Student: The target is bacterial 2-C-methyl-D-erythritol 2,4-cyclodiphosphate synthase, with this sequence: MRIGAGYDVHRFAEDGQLRLGGVEIDEAPALIGHSDGDALIHAVIDALLGAAGEGDIGEHFPPGDPATAGIDSRELLTRVMRLVAARGYRVVNVDATVIAERPRLRPHIPAMREALARDLGVEAGAVNVKATTNEGLGPIGAGDALAAHAVALLDEGEG

The starting minibinder is: GEEELKEALKSMFRIELAIILYKRARAQGKSKAEAEARFRRLTTIAAKKKGLDPEEVFRVAMKILKEQ

Here is the predicted structure of the unmutated complex.
């Protein structure tokens, strides 16, 4: 079995809509970043790549590449899952935490879990998503930024 | 009325973020005119998403900002 971890942090943009785990959250603007700025998916991608020994998201999808500008992060996750499968691995489970003061994330968590589980090819019970504040500390605690952590466990699938 | 609008705006994250960004711009040396122009743009976005009058939202949000 192989373990990987991922971390991503972004400031809120002026406009757009927040997307986390493939779920659109209208009460918040987008995050500043490459692709659609989905910090939760990006943290999951880094966890998967780390567990597979395949570096990080920036090595596979360089910032500024026009081919991935504005792309749906679920498409990036699909490409990473093809790489994971090509290496003979399968996802066992994923545990993730979103750190933000706002918006309220609890109502959106079931949809995030379901969308991630579908993209990861696992049962919904193998994906956990948690939300917490940063207790008012730093840029996240000031409401200026959002962070995500993820841990992924891979097993040797067909092999 | 205006007091109802003020309470509604205090609960909106997009308005809270506009205030945060205004204060950051002023701390970074941006002029009052530059900071207010962005503030108006951001409060207009928030107003349109809620079907509210952008000019009224801007004026009330400015009052909230000045109270802080």
């Amino acid at each position: 079995m192989r373990i990987g971890a991922g971390y991503d942090v972004h400031r809120f943009a002026e406009d757009g809509q927040l997307r986390l785990g493939g779920v659109e959250i209208d009460e918040a603007p987008a995050l500043i970043g490459h692709s659609d700025g989905d910090a939760l998916i990006h943290a999951v991608i880094d966890a998967l790549l780390g567990a597979a020994g395949e570096g990080d998201i920036g090595e596979h999808f360089p910032p500024g590449d026009p081919a991935t500008a504005g792309i749906d992060s679920r498409e990036l996750l699909t490409r990473v899952m093809r790489l994971v499968a090509a290496r003979g691995y399968r996802v066992v489970n994923v545990d993730a935490t979103v750190i933000a003061e706002r918006p309220r994330l609890r109502p959106h968590i079931p949809a995030m879990r379901e969308a991630l589980a579908r993209d990861l090819g696992v049962e919904a019970g193998a994906v956990n998503v948690k939300a917490t504040t940063n207790e008012g500390l730093g840029p996240i605690g000031a409401g200026d930024a959002l962070a995500a952590h993820a841990v992924a466990l891979l097993d040797e699938g067909e092999g | 009325g205006e007091e109802e609008l003020k309470e509604a705006l205090k609960s909106m994250f997009r308005i809270e973020l506009a205030i945060i960004l205004y204060k950051r711009a002023r701390a970074q040396g941006k002029s009052k005119a530059e900071a207010e122009a962005r503030f108006r743009r951001l409060t207009t976005i928030a107003a349109k998403k809620k079907g509210l009058d952008p000019e009224e939202v801007f004026r009330v949000a400015m009052k909230i900002l000045k109270e802080q």

All structures and binding effects here are computed, not measured.

What happens when the binder's arginine 38 is changed to glutamate?

Tutor: Predicted affinity decreases. Arg38, on the binder's third helix, lies against the target's Glu14 and forms a salt bridge with it. The mutant has no reliable bound pose, plausibly because the edit turns attraction into repulsion between like charges.

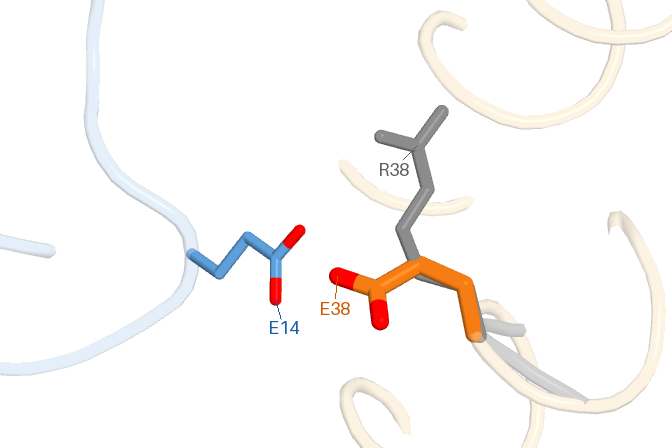
Arginine 38 to glutamate, overlaid on the earlier pose near target Glu14, with the old side chain gray, the new one orange and target residues blue. Here and below, any dashes link polar atoms that lie close in one sampled model; the discussion ignores those that don't recur across predictions.

Student: What about phenylalanine 13 to glutamate?

Tutor: That edit is predicted to diminish binding. Phe13, on the second helix, nestles against the target's Phe12, Ala28, Pro29, Arg102 and Pro103. With glutamate, no dependable placement emerges. Putting a charge among these largely nonpolar neighbors is probably costly.

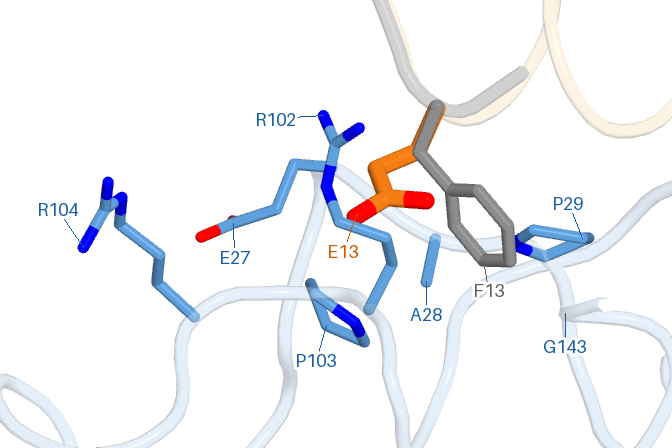
Phenylalanine 13 to glutamate, overlaid on the earlier pose near target Ala28, Pro29, Arg102 and Pro103.

Student: And leucine 42 to tryptophan?

Tutor: The mutant ranks worse. Leu42, on the third helix, rests against the target's Glu14. With tryptophan the complex becomes uncertain, perhaps because the large ring does not fit where leucine sits.

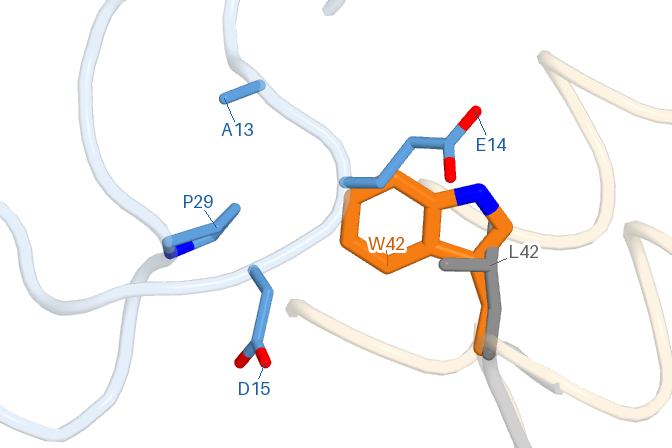
Leucine 42 to tryptophan, overlaid on the earlier pose near target Ala13, Glu14 and Asp15.

Student: How does glutamate 16 to alanine fare?

Tutor: Predicted affinity decreases. From the second helix, Glu16 makes a salt bridge with the target's Arg102. Alanine has no charge to offer, and the mutant lacks a trustworthy pose, which suggests that this pairing helps position the binder.

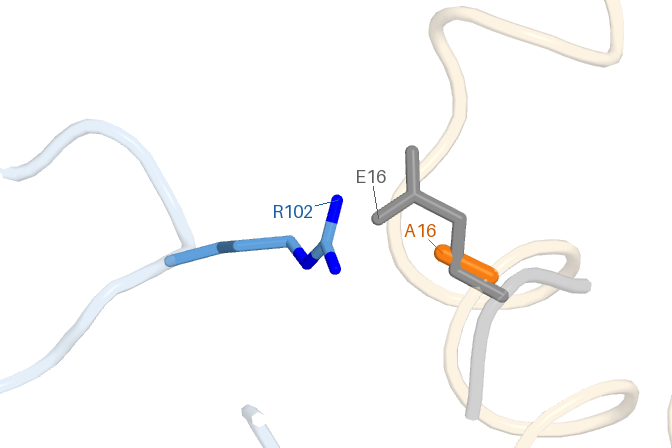
Glutamate 16 to alanine, beside target Arg102.

Student: And glutamate 16 to aspartate?

Tutor: This is also predicted to diminish binding, again without a well-defined complex. Aspartate keeps the negative charge but is one carbon shorter, so it may not reach the target's Arg102 comfortably. It also favors helices less than glutamate does.

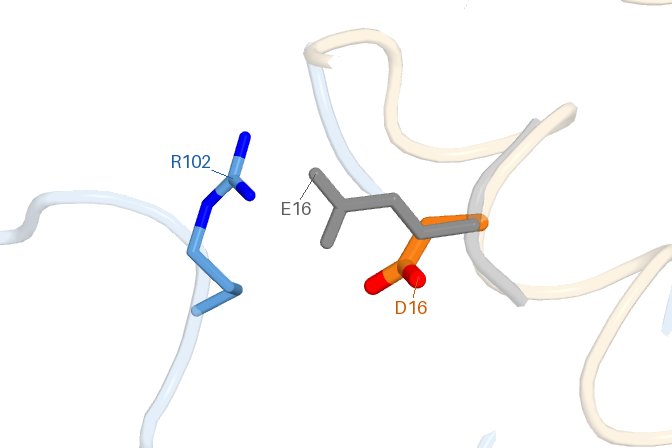
Glutamate 16 to aspartate, overlaid on the earlier pose near target Arg102.

Student: What does arginine 41 to asparagine do?

Tutor: It ranks worse. Like Arg38, the binder's Arg41 extends from the third helix to form a salt bridge with the target's Glu14. Short, neutral asparagine cannot replace that interaction, which may be why the mutant's placement is uncertain.

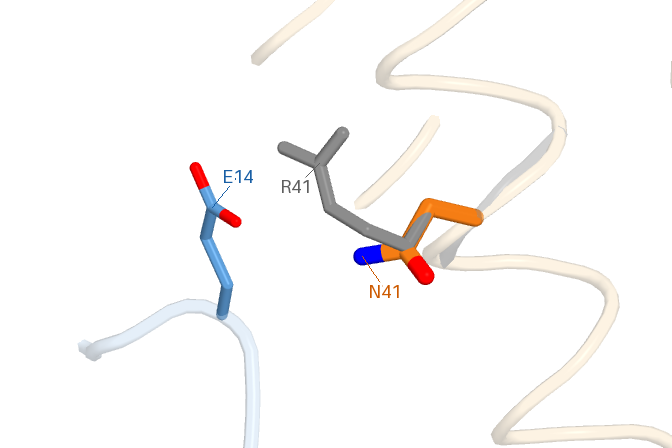
Arginine 41 to asparagine, overlaid on the earlier pose near target Glu14.

Student: How about isoleucine 45 to leucine?

Tutor: Predicted affinity is about the same. Either side chain leans from the third helix onto the target's Asp15, as one might expect from their matching size and nonpolar character. The binder's Arg14 also gains a salt bridge with that aspartate, without evident benefit. Isoleucine stays.

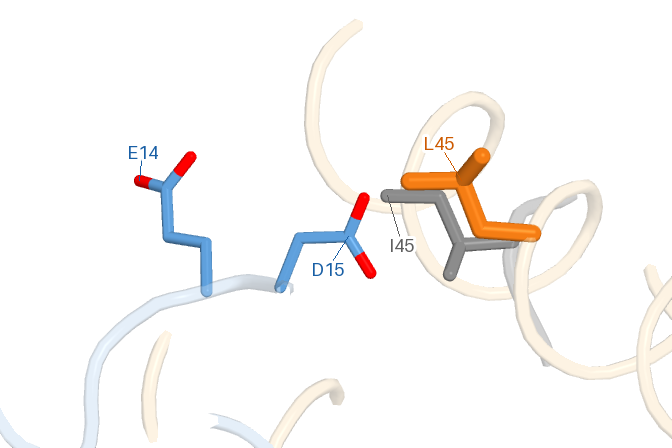
Isoleucine 45 to leucine, beside target Glu14 and Asp15.

Student: What comes of phenylalanine 13 to leucine?

Tutor: The edit is predicted to diminish binding, and no reliable pose remains. Leucine is hydrophobic too, but it is smaller and may not reproduce the ring's fit against the target's Phe12, Pro29 and Pro103. Nonpolar character alone seems insufficient here.

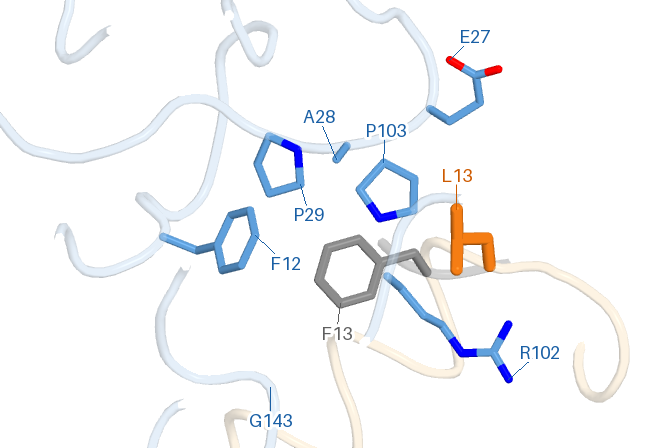
Phenylalanine 13 to leucine, beside target Phe12, Pro29, Arg102 and Pro103.

Student: And arginine 38 to lysine?

Tutor: The mutant ranks about level with the current lead, which is still the starting design. Lysine preserves both the packing and the salt bridge with the target's Glu14, so either long, positive side chain appears to serve. Arginine is retained.

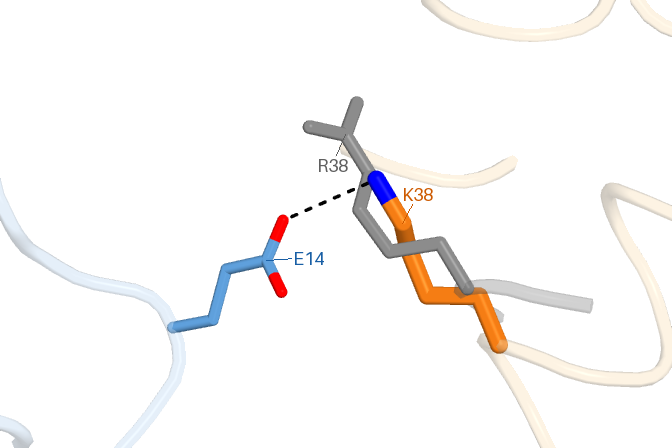
Arginine 38 to lysine, beside target Glu14.

Student: What about leucine 42 to lysine?

Tutor: Predicted affinity decreases. A positive charge near the target's Glu14 might look attractive, yet the mutant has no dependable pose. Since tryptophan also ranks worse, this position may need leucine's compact, nonpolar shape.

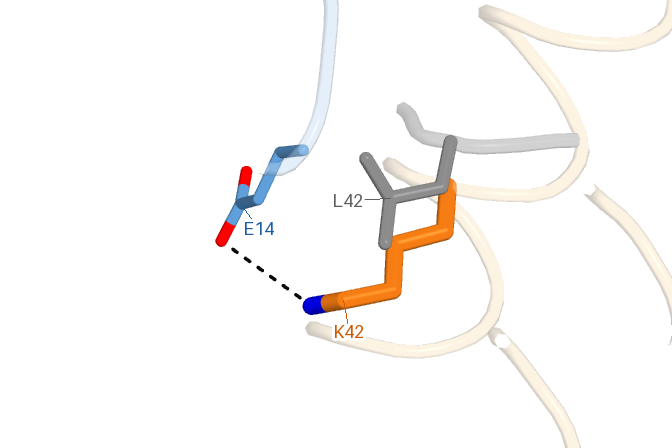
Leucine 42 to lysine, beside target Glu14.

Student: And leucine 21 to lysine?

Tutor: That is predicted to boost binding greatly. Leu21, on the second helix, has no consistent contact with the target. Lysine forms a salt bridge with the target's Asp144 and a hydrogen bond to the backbone of its Phe12. The longer, charged side chain apparently reaches polar partners that leucine cannot use. This mutant becomes the current lead.

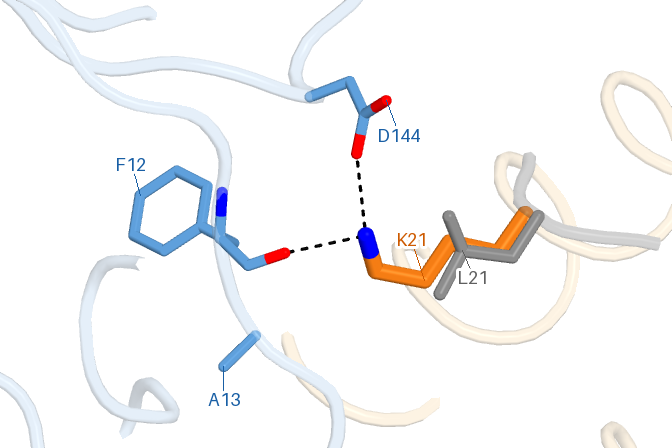
Leucine 21 to lysine, beside target Phe12, Ala13 and Asp144.

Student: How does arginine 38 to histidine compare with that?

Tutor: It ranks worse. Histidine touches the target's Glu14 and hydrogen-bonds to it, but arginine's salt bridge is gone. Histidine is mostly uncharged at neutral pH, so together with the lysine and glutamate mutants, this suggests that positive charge matters here. Arg38 stays.

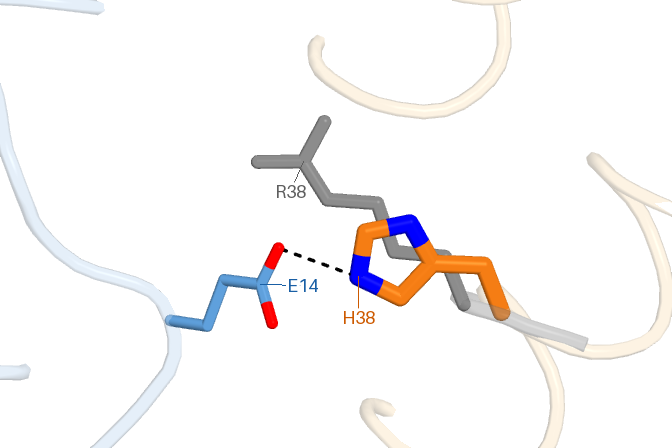
Arginine 38 to histidine, beside target Glu14.

Student: What happens with lysine 49 to arginine?

Tutor: Predicted affinity is essentially unchanged. In the current lead, Lys49 on the third helix only grazes the target's Gly16, Gln17 and Asp26. Arginine makes salt bridges with the target's Asp15 and Asp26 and a hydrogen bond to its Gly16 backbone. These contacts do not explain the flat result, and the edit is not carried forward.

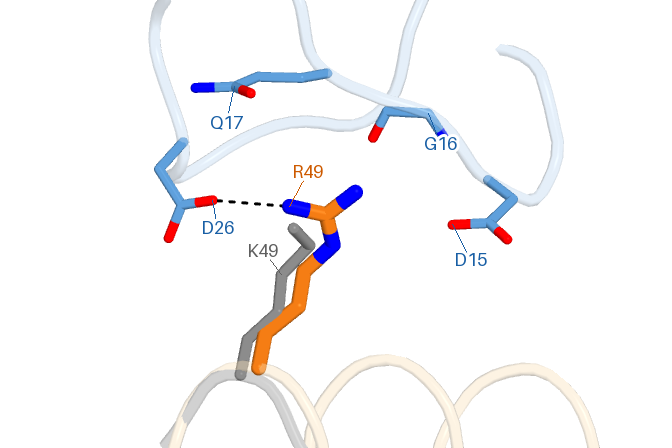
Lysine 49 to arginine, beside target Asp15, Gly16, Gln17 and Asp26.

Student: And phenylalanine 13 to glutamine?

Tutor: Predicted affinity increases sharply, making this mutant the current lead. Phe13 lies against the target's Phe12, Ala28, Arg102 and Pro103. Gln13 keeps the Pro103 contact, meets the target's Glu27 and Arg104, and hydrogen-bonds to the Arg104 backbone.

The whole binder shifts as well. Its Glu16 and Leu17 now press against the target's Arg102, and Leu17 trades the target's Phe12 for Gly143. The binder's Ser11 loses its backbone hydrogen bond to Arg102, and its Arg14 leaves the target's Pro29.

The gain may come from this rearrangement as much as from the new bond. Glutamine's neutral amide can donate a hydrogen bond, which the side chains of leucine and glutamate cannot, and it avoids placing a negative charge beside the target's Glu27. Those two edits were made before Lys21 was present, though, so the comparison is imperfect.

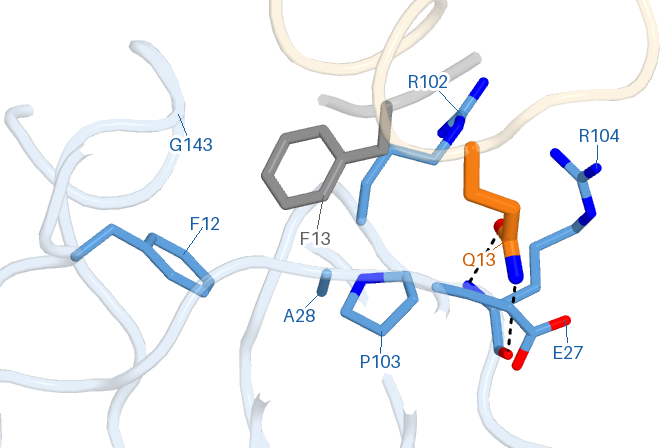
Phenylalanine 13 to glutamine, beside target Phe12, Glu27, Pro103 and Arg104.

Student: What does isoleucine 20 to arginine do?

Tutor: It is predicted to diminish binding severely. Ile20, on the second helix, fits against the target's Arg102 and Ala142. The mutant has no reliable pose, probably because arginine crowds this spot and brings a positive charge next to Arg102. Isoleucine stays.

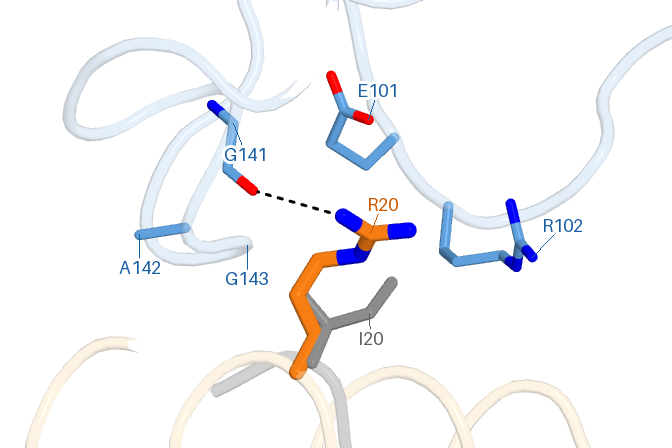
Isoleucine 20 to arginine, overlaid near target Arg102 and Ala142.

Student: And glutamate 16 to lysine?

Tutor: The mutant ranks worse. In the current lead, Glu16 forms salt bridges with the target's Arg102 and Arg104. Lysine still lies along Arg102, but now like charges face each other, and the binder's Ile20 loses its contact with that arginine. With alanine and aspartate also ranking worse, both glutamate's charge and its length seem to matter.

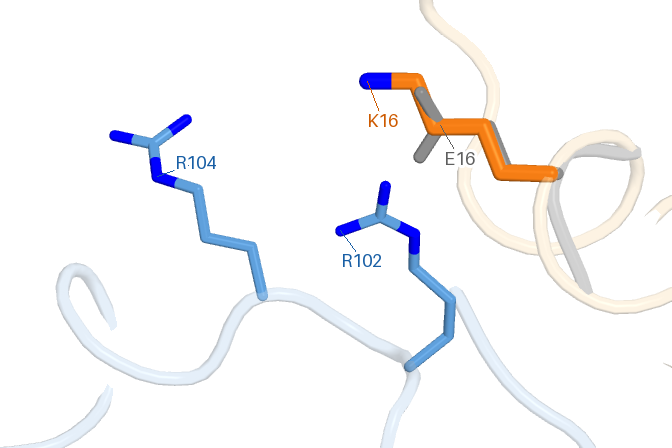
Glutamate 16 to lysine, beside target Arg102 and Arg104.

Student: Which design ranks best overall?

Tutor: The one that combines leucine 21 to lysine with phenylalanine 13 to glutamine. It ranks far better than the starting design, and its interface is predicted with confidence. Its sequence is: GEEELKEALKSMQRIELAIIKYKRARAQGKSKAEAEARFRRLTTIAAKKKGLDPEEVFRVAMKILKEQ

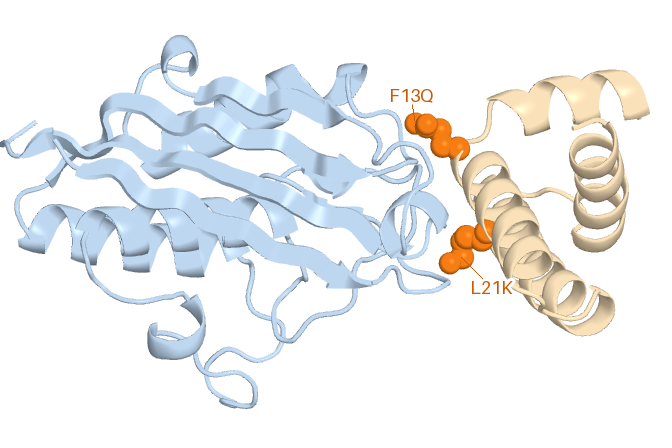
The final complex, with the target pale blue, the binder pale orange and the side chains that differ from the start as orange spheres.

Student: So what does this target want from a binder?

Tutor: The predictions favor helices that match the charges on the target's loops, with moderately sized nonpolar residues between the charged ones.

On the binder's second helix, they favor glutamine at 13 for the target's Arg104 backbone, glutamate at 16 for its Arg102 and Arg104, isoleucine at 20 against its Arg102 and Ala142, and lysine at 21 for its Asp144. The binder's Leu17 adds packing, while its Arg14 and Arg24 hydrogen-bond to the target's backbone, though no mutant tests those positions.

On the third helix, they favor long, positive side chains at 38 and 41. The binder's Arg41 pairs with the target's Glu14, while its Arg38 switches from Glu14 to Asp144 in the final pose. Leucine suits position 42, against the target's Glu14. In the earlier poses, isoleucine or leucine serves at 45 and lysine or arginine at 49, both near the target's Asp15.

The predictions argue against putting like charges face to face, shortening or neutralizing the salt-bridging side chains, placing glutamate or leucine at 13, and introducing large or charged residues at 20 and 42.